Engineer: How does a small helical binder grip a site where exposed hydrophobic strands lie between loops carrying prolines and charges? The target is a DUF695 domain-containing protein from Spirosoma.

Target sequence: MNEPAYPLRSSPDRQTFAFLSVSPARIIAKQVLYDPIDEQVVNLALVDVMPDGRLADDVVSDNQDMPTVIATVVRTMFLFWDAYPEKLIYIQGRDTARTRFYRILISRELDRAQELFWIYGKRPDGQYERFVPDQLYTGFAFQLKSQSV

Starting binder: MGKFNRKAEDIILEIMFYPEDFDKSEVLELFKEAAKEWDPSAGFALIRFILDMLAYRYGDDDDIDYVEEFLRENENGEITAEEFLEAVERILQ

In silico complex, binder last:
């Protein structure tokens, strides 16, 4: 993805990242959280950070900057893989609408994304397969193609 | 983007990411230093975010009420560096 990203702060273990989504109307503090599911897989969540420090994932905040936000999240994925190149990154929508949005987004960027990483879809029965456009999935996983030495 | 905005956004990110690394006097000095670069591009949205963050993280209910009134009184005008720092100092004492 060639879109500019927002400036990032990274935790020392590279499992938490923070940025500000900025517009003339408002500022929205956001974090990208990488939480272990098991030894090999982490969950990626994008959340808003409220002024009191509480994290909110139940409100879709929109500063008219979705391409920049997506580029920022993708950059955090590569920063995470710098530290943990072997780990699988998993994304699941909180509901069916969010999951459908992720599928459409992945499908539009598929050719470019597959140059850099493997993309898997999780079928309703829980099995993973290589991502196929227009297939029903309950979640998505990403694996770095770091085959070089 | 103006130099104040850049410095203030950096301060916000540091405080939100490492809240236990900063005490009130350190935060006050960070914003005093940033305000030396104040310019007209310092918009209401950024000032609101800063003051809300400071009041909720370092202040009490009186400070939250103070910030709400300050923002209400200034939502249609330009806020000066002096007015901003006065509000910050009030919260951080």

Analyst: Every structure and binding effect here comes from computation, with no experiment behind it. Initially, binder helix 1 covers target Ala18 to Leu20 and forms salt bridges with target Arg9. Helix 3 reaches target Ile27, Ala29 and the Pro51–Asp52 loop. Each trial mutates the baseline, meaning the best binder so far.

Engineer: Can the first trial, p.Asn5Phe with p.Asp10Glu, be regarded as beneficial?

Analyst: Yes, it is predicted to be, and it becomes the baseline. In helix 1, Asn5 has no stable contact, whereas Phe5 rests against target Val22 and Ile27. Glu10 gives up Asp10's salt bridge to target Arg9. Burying those branched hydrocarbon side chains plausibly outweighs that loss.

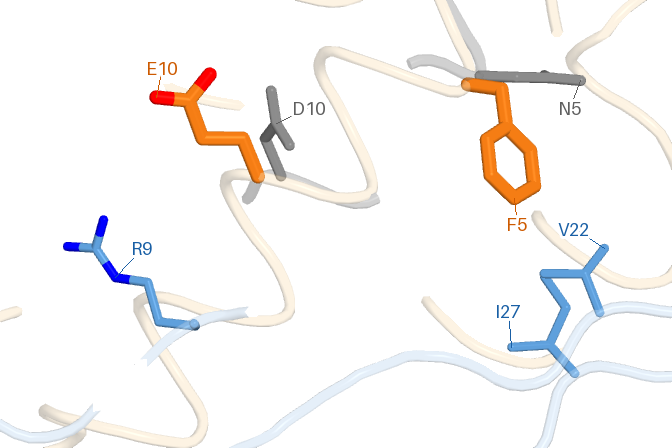
Mutations p.Asn5Phe and p.Asp10Glu with target Arg9, Val22 and Ile27; old side chains are gray, new ones orange and target residues blue. Throughout, dashed lines are the polar contacts of just the one model drawn; a bond that most other predictions lack is treated as absent in the text.

Engineer: Does p.Phe17Val with p.Tyr56Arg favour binding or disfavour it?

Analyst: Favours it, by prediction, so both carry forward. Phe17 in helix 1 spreads across target Arg9 to Ser11 and Thr16 to Ala18; Val17 retains only Arg9 and Ser11. Binder Met16 and Tyr18 now reach target Ala18 and Pro12 respectively, so the smaller residue may let its neighbours settle. In helix 3, Arg56 keeps Tyr56's contacts with target Pro51 and Asp52.

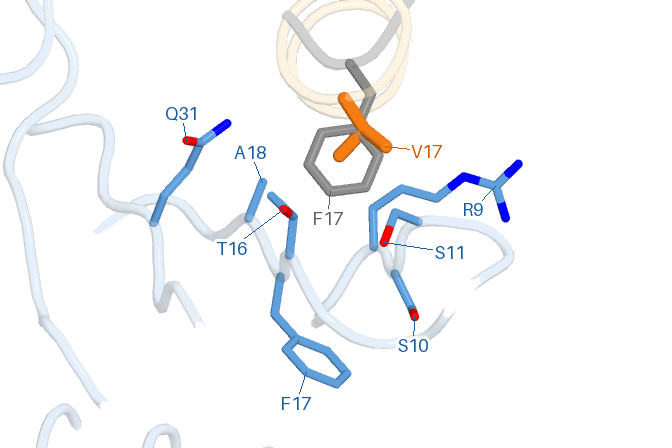
Mutation p.Phe17Val with target Arg9 to Ser11 and Thr16 to Ala18.

Engineer: Label p.Val17Phe with p.Glu68Asp as gain, loss or neutral.

Analyst: A predicted loss. The ring recovers its broad footprint, but binder Met16 and Tyr18 lose their new contacts. Position 68, in helix 4, has no lasting target contact either way, which points to valine suiting position 17 better despite touching less.

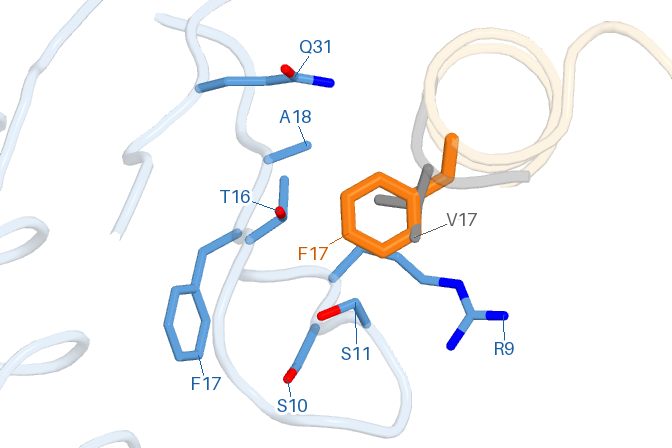
Mutation p.Val17Phe with target Arg9 to Ser11 and Thr16 to Ala18.

Engineer: With p.Tyr18His and p.Arg56Thr, is binding increased, decreased or unchanged?

Analyst: Decreased, in the model. The binder's loop residue His18 keeps target Pro12 and adds Ser11. Thr56 stays against target Pro51 and Asp52 and hydrogen-bonds to their backbone. These added contacts leave the decline unexplained.

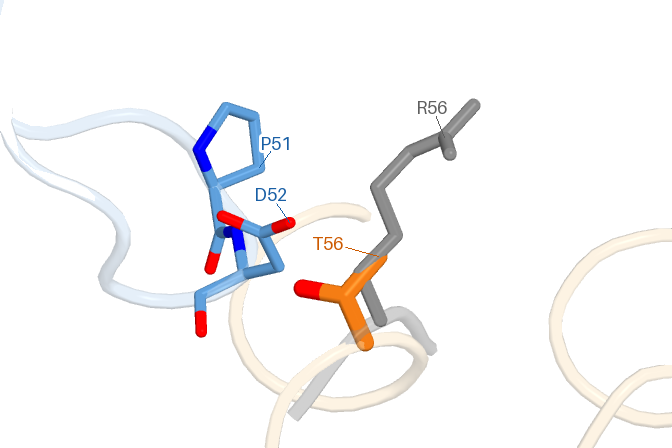
Mutation p.Arg56Thr with target Pro51 and Asp52.

Engineer: Any binding benefit from p.Glu14Asp with p.Met16Lys?

Analyst: None. It's a large predicted liability. In helix 1, Asp14 preserves the salt bridge to target Arg9 but not the packing. Lys16 still meets target Ala29 and Val49, yet loses Met16's contact with Ala18 and backbone hydrogen bond to Gln31. Putting a charge on that nonpolar patch is probably costly.

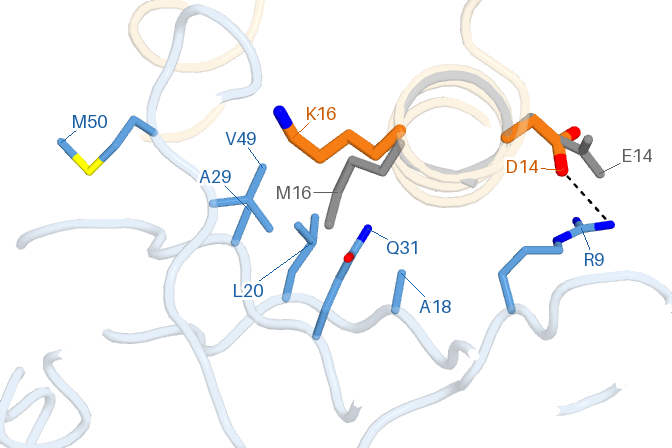
Mutations p.Met16Lys and p.Glu14Asp with target Arg9, Ala18, Ala29, Gln31 and Val49.

Engineer: Give me a call on p.Glu14Gln with p.Val17Ser: keep, cut or indifferent?

Analyst: Cut; predicted binding worsens sharply. Gln14 lies against target Arg9 without a salt bridge, although binder Glu10 picks one up. Ser17 only grazes target Arg9 and Ala18, so losing valine's nonpolar packing may be the greater cost.

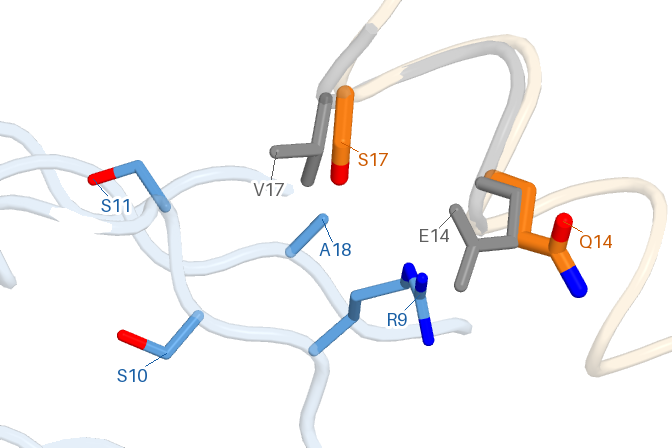
Mutations p.Val17Ser and p.Glu14Gln with target Arg9, Ser10, Ser11 and Ala18.

Engineer: Can p.Glu9Gln with p.Met16Ile be considered beneficial?

Analyst: Yes, the prediction improves, making this the baseline. In helix 1, Gln9 holds the same target Pro7 and Leu20 as Glu9. Ile16 keeps target Val49 and leans on Gln31, giving up Ala18, Ala29 and the backbone hydrogen bond. The contacts don't explain the gain, though removing a charge beside nonpolar residues could help.

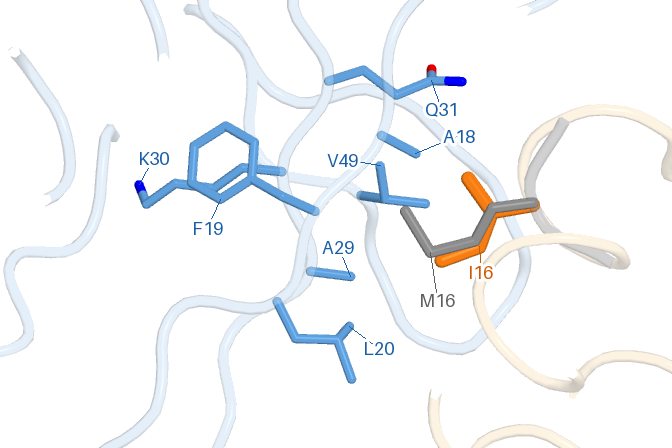
Mutation p.Met16Ile with target Ala18, Ala29, Gln31 and Val49.

Engineer: Does p.Gln9Asn with p.Leu13Trp favour binding or disfavour it?

Analyst: It is predicted to disfavour it strongly. The shorter Asn9 loses target Pro7. Leu13, in helix 1, sits on target Arg9 and Ala18 to Leu20; Trp13 extends that to Ala29 through Gln31 and Val49. However, binder Phe5, Ile16 and Val17 each lose a contact, suggesting that the bulky indole displaces them.

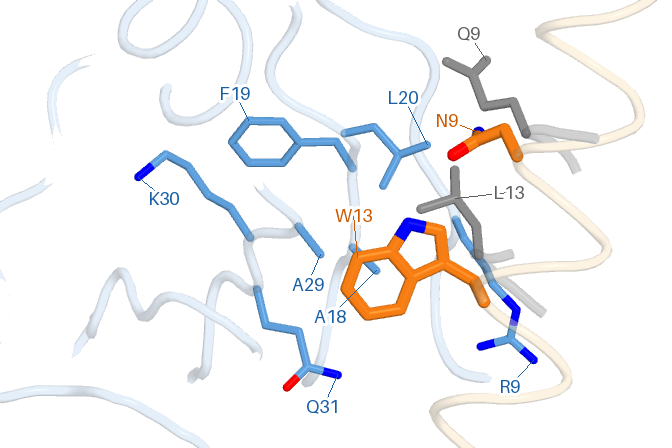
Mutations p.Leu13Trp and p.Gln9Asn with target Arg9, Ala18 to Leu20 and Ala29 to Gln31.

Engineer: Is p.Val17Gln with p.Arg57Asn a gain, a loss or neutral?

Analyst: A large computed loss. Gln17 trades target Ser11 for Ala18 and hydrogen-bonds to the Thr16 backbone. In helix 3, Asn57 exchanges Arg57's contact with target Asp52 for a hydrogen bond to the Pro51 backbone. Such bonds may not repay the cost of shedding water, and a positive charge near that aspartate disappears.

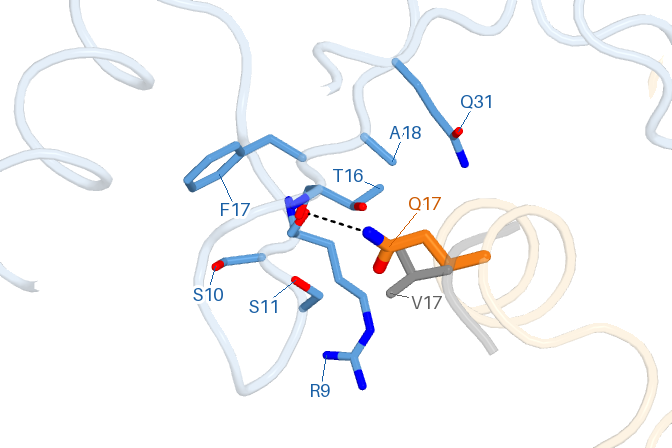
Mutation p.Val17Gln with target Arg9, Ser11, Thr16 and Ala18.

Engineer: Classify the effect of p.Glu14Asp with p.Ala45Leu on binding.

Analyst: Essentially unchanged in the prediction, so the baseline stays. Asp14 retains both packing and salt bridge with target Arg9. In helix 3, Ala45 skims target Pro24 to Ile27; Leu45 settles on Ala25, while binder Arg48 loses its hydrogen bond to that residue's backbone, perhaps an even trade. Asp14's apparent tolerance casts more suspicion on Lys16 earlier.

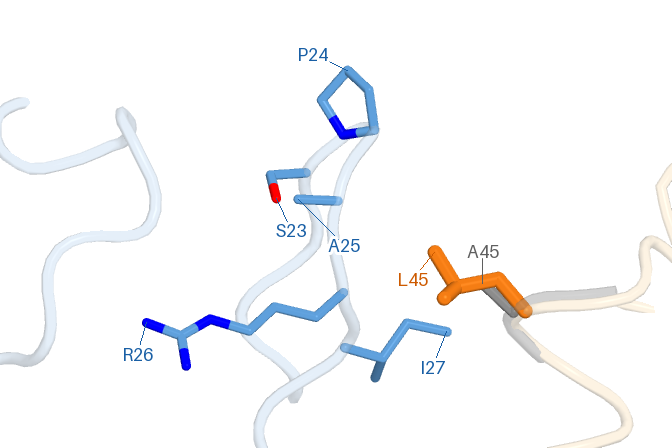
Mutation p.Ala45Leu with target Pro24 to Ile27.

Engineer: Is there any benefit from p.Ile16Glu with p.Leu46Tyr?

Analyst: None; modelled binding falls steeply. Glu16 keeps target Val49 but loses Gln31. In helix 3, Tyr46 adds target Val22 to Leu46's contact with Ile27. Both charges have now accompanied large losses at position 16, consistent with a hydrophobic requirement, though the larger tyrosine could contribute.

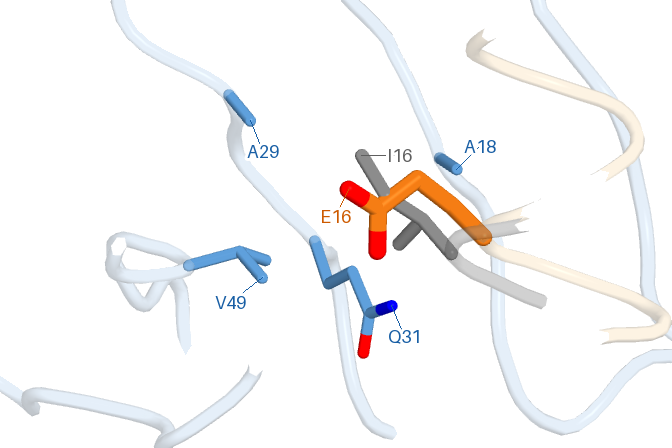
Mutation p.Ile16Glu with target Ala18, Ala29, Gln31 and Val49.

Engineer: What's your call on p.Phe5Tyr with p.Arg56Lys?

Analyst: Cut; binding is expected to worsen. Tyr5 keeps target Ile27 but loses Val22, perhaps because its hydroxyl suits that greasy surface poorly. Lys56 preserves arginine's charge and its contacts with target Pro51 and Asp52, so any cost there is not visible.

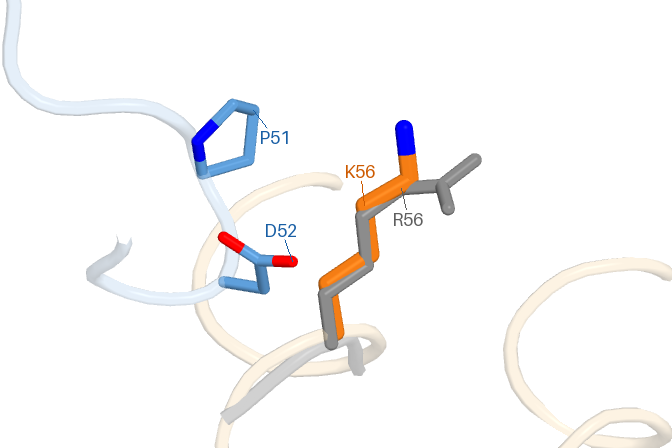
Mutation p.Arg56Lys with target Pro51 and Asp52.

Engineer: Can p.Ile12Val with p.Ile16Leu be regarded as beneficial?

Analyst: No, it is predicted to be inconsequential, and neither carries forward. Val12, in helix 1, touches target Leu20 just as Ile12 does. Leu16 keeps target Val49 and restores methionine's contacts with Ala18 and Ala29, along with the backbone hydrogen bond to Gln31. Both positions seem to accept similar aliphatic shapes.

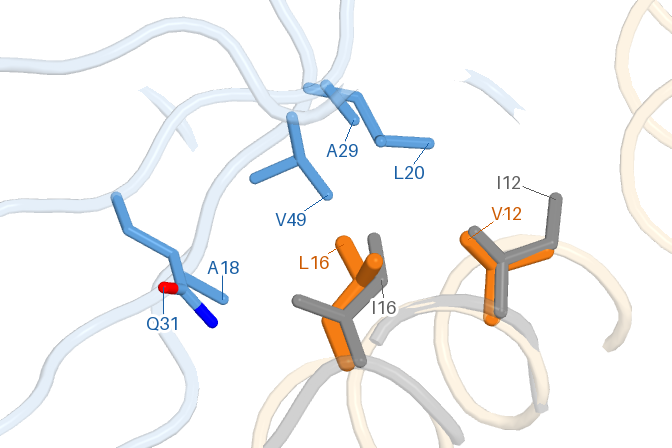
Mutations p.Ile16Leu and p.Ile12Val with target Ala18, Leu20, Ala29, Gln31 and Val49.

Engineer: Does p.Leu13Lys with p.Glu14Gln favour or disfavour binding?

Analyst: Disfavours it heavily, according to the model. Lys13 hydrogen-bonds to the backbone of target Pro7 but loses Leu20, and Gln14 drops the salt bridge to target Arg9. Replacing a central hydrophobic residue with a positive charge beside that arginine is a likely penalty.

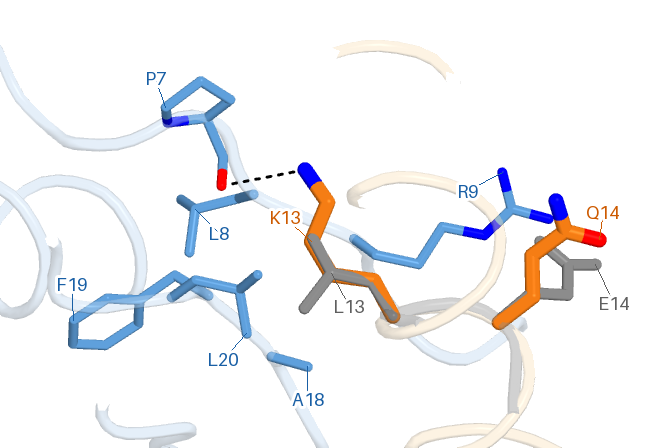
Mutations p.Leu13Lys and p.Glu14Gln with target Pro7, Arg9 and Ala18 to Leu20.

Engineer: How do you label p.Leu13Phe with p.Phe49Leu?

Analyst: Loss, and a large one by prediction. Phe13 meets the same target residues as leucine, but binder Phe5 shifts from target Val22 to Leu20, and binder Val17 loses target Arg9 and Ser11. As with tryptophan, the ring may unseat its neighbours. In helix 3, Leu49 keeps target Ile27 but loses Ala29, so either mutation could matter.

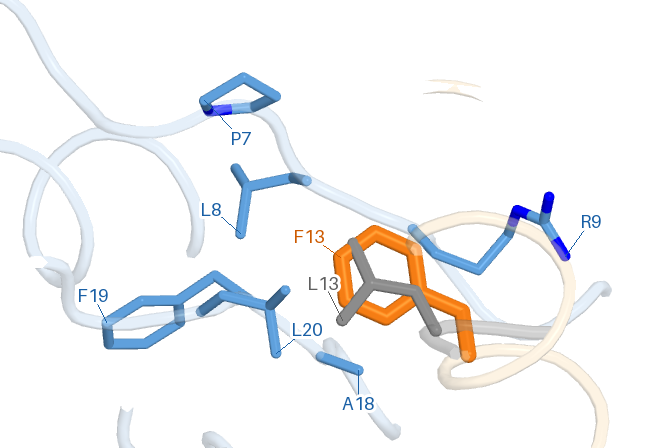
Mutation p.Leu13Phe with target Arg9 and Ala18 to Leu20.

Engineer: Classify p.Tyr18Asp with p.Arg57Asn: increased, decreased or unchanged?

Analyst: Predicted binding is greatly decreased. Asp18 abandons Tyr18's contact with target Pro12, a proline that offers a ring a natural stacking surface. Asn57 again swaps target Asp52 for a hydrogen bond to the Pro51 backbone. Both trials with Asn57 fare badly, but neither isolates it.

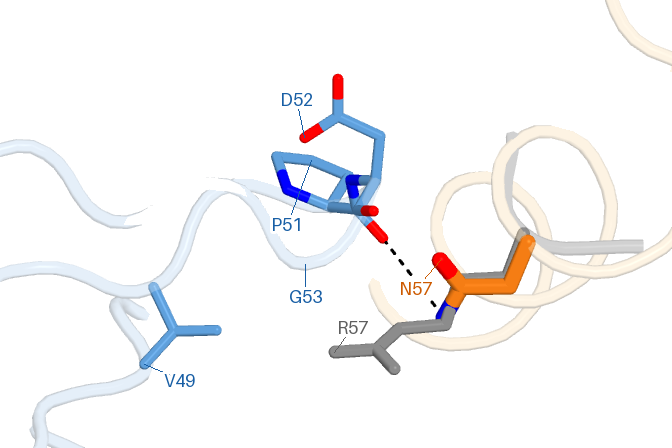
Mutation p.Arg57Asn with target Pro51 and Asp52.

Engineer: Any benefit from p.Val17Leu with p.Phe49Met?

Analyst: No predicted benefit, no harm; the baseline stands. Leu17 keeps target Arg9 and exchanges Ser11 for Ser10, Thr16 and Ala18. Met49 spans target Ile27 and Ala29, as phenylalanine does. Both remain nonpolar, which probably preserves the fit.

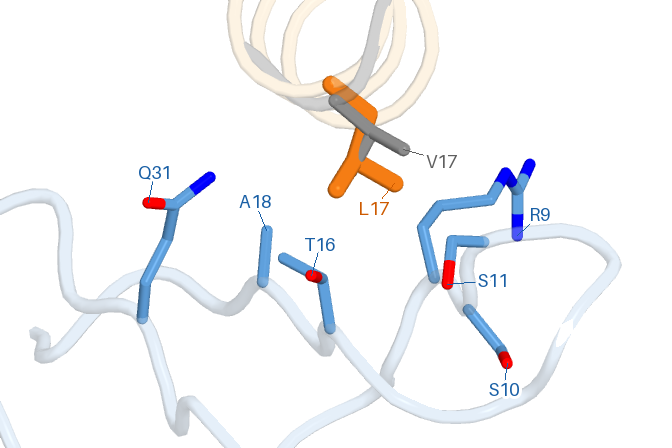
Mutation p.Val17Leu with target Arg9 to Ser11, Thr16 and Ala18.

Engineer: Keep, cut or indifferent on p.Gln9Met with p.Glu14Arg?

Analyst: Indifferent; computed binding is about flat, so the baseline remains. Met9 retains target Pro7 and Leu20. Arg14 still lies against target Arg9, with like charges replacing the salt bridge. Unless methionine compensates, that bridge is dispensable, which shifts suspicion from Gln14 to Ser17 and Lys13 in the earlier losses.

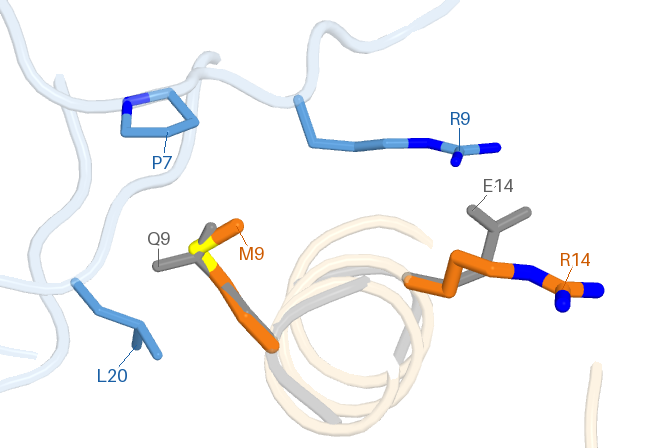
Mutations p.Gln9Met and p.Glu14Arg with target Pro7, Arg9 and Leu20.

Engineer: Which design comes out best overall?

Analyst: The one carrying p.Asn5Phe, p.Glu9Gln, p.Asp10Glu, p.Met16Ile, p.Phe17Val and p.Tyr56Arg. Its predicted binding is far better than the starting binder's, and its interface is modelled with confidence.

Final binder: MGKFFRKAQEIILEIIVYPEDFDKSEVLELFKEAAKEWDPSAGFALIRFILDMLARRYGDDDDIDYVEEFLRENENGEITAEEFLEAVERILQ

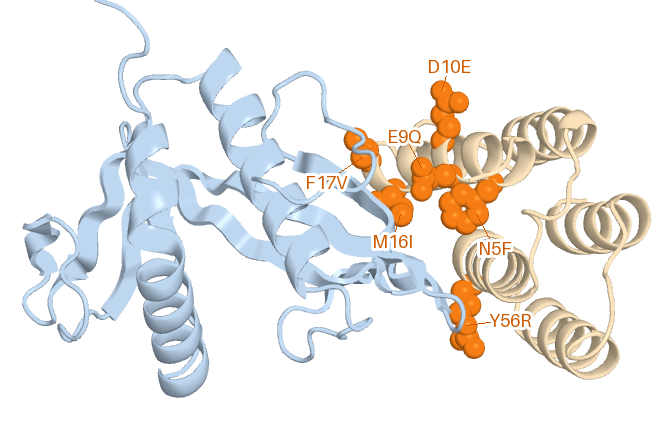
The final complex, with the target pale blue, the binder pale orange and side chains that differ from the start as orange spheres.

Engineer: So what does this target want from a binder?

Analyst: The predictions favour well-fitted hydrophobic side chains along helix 1, though paired mutations leave individual credit uncertain. That means phenylalanine at binder position 5 against target Val22 and Ile27, leucine at 13 over target Ala18 to Leu20, isoleucine or leucine at 16 against target Val49, and valine or leucine at 17 beside target Arg9. Binder position 12 takes isoleucine or valine, and position 9 suits an uncharged chain long enough to reach target Pro7.

Elsewhere, they favour binder Tyr18 on target Pro12, Leu46 on target Ile27, phenylalanine or methionine at 49 spanning target Ile27 and Ala29, and arginines at 56 and 57 by target Asp52. Binder position 14 appears flexible about charge.

They argue against charges at binder positions 13 and 16, aromatic rings at 13 and 17, and polar side chains at 17. Extra contacts or hydrogen bonds alone do not reliably improve predicted binding, especially when neighbouring residues lose their packing.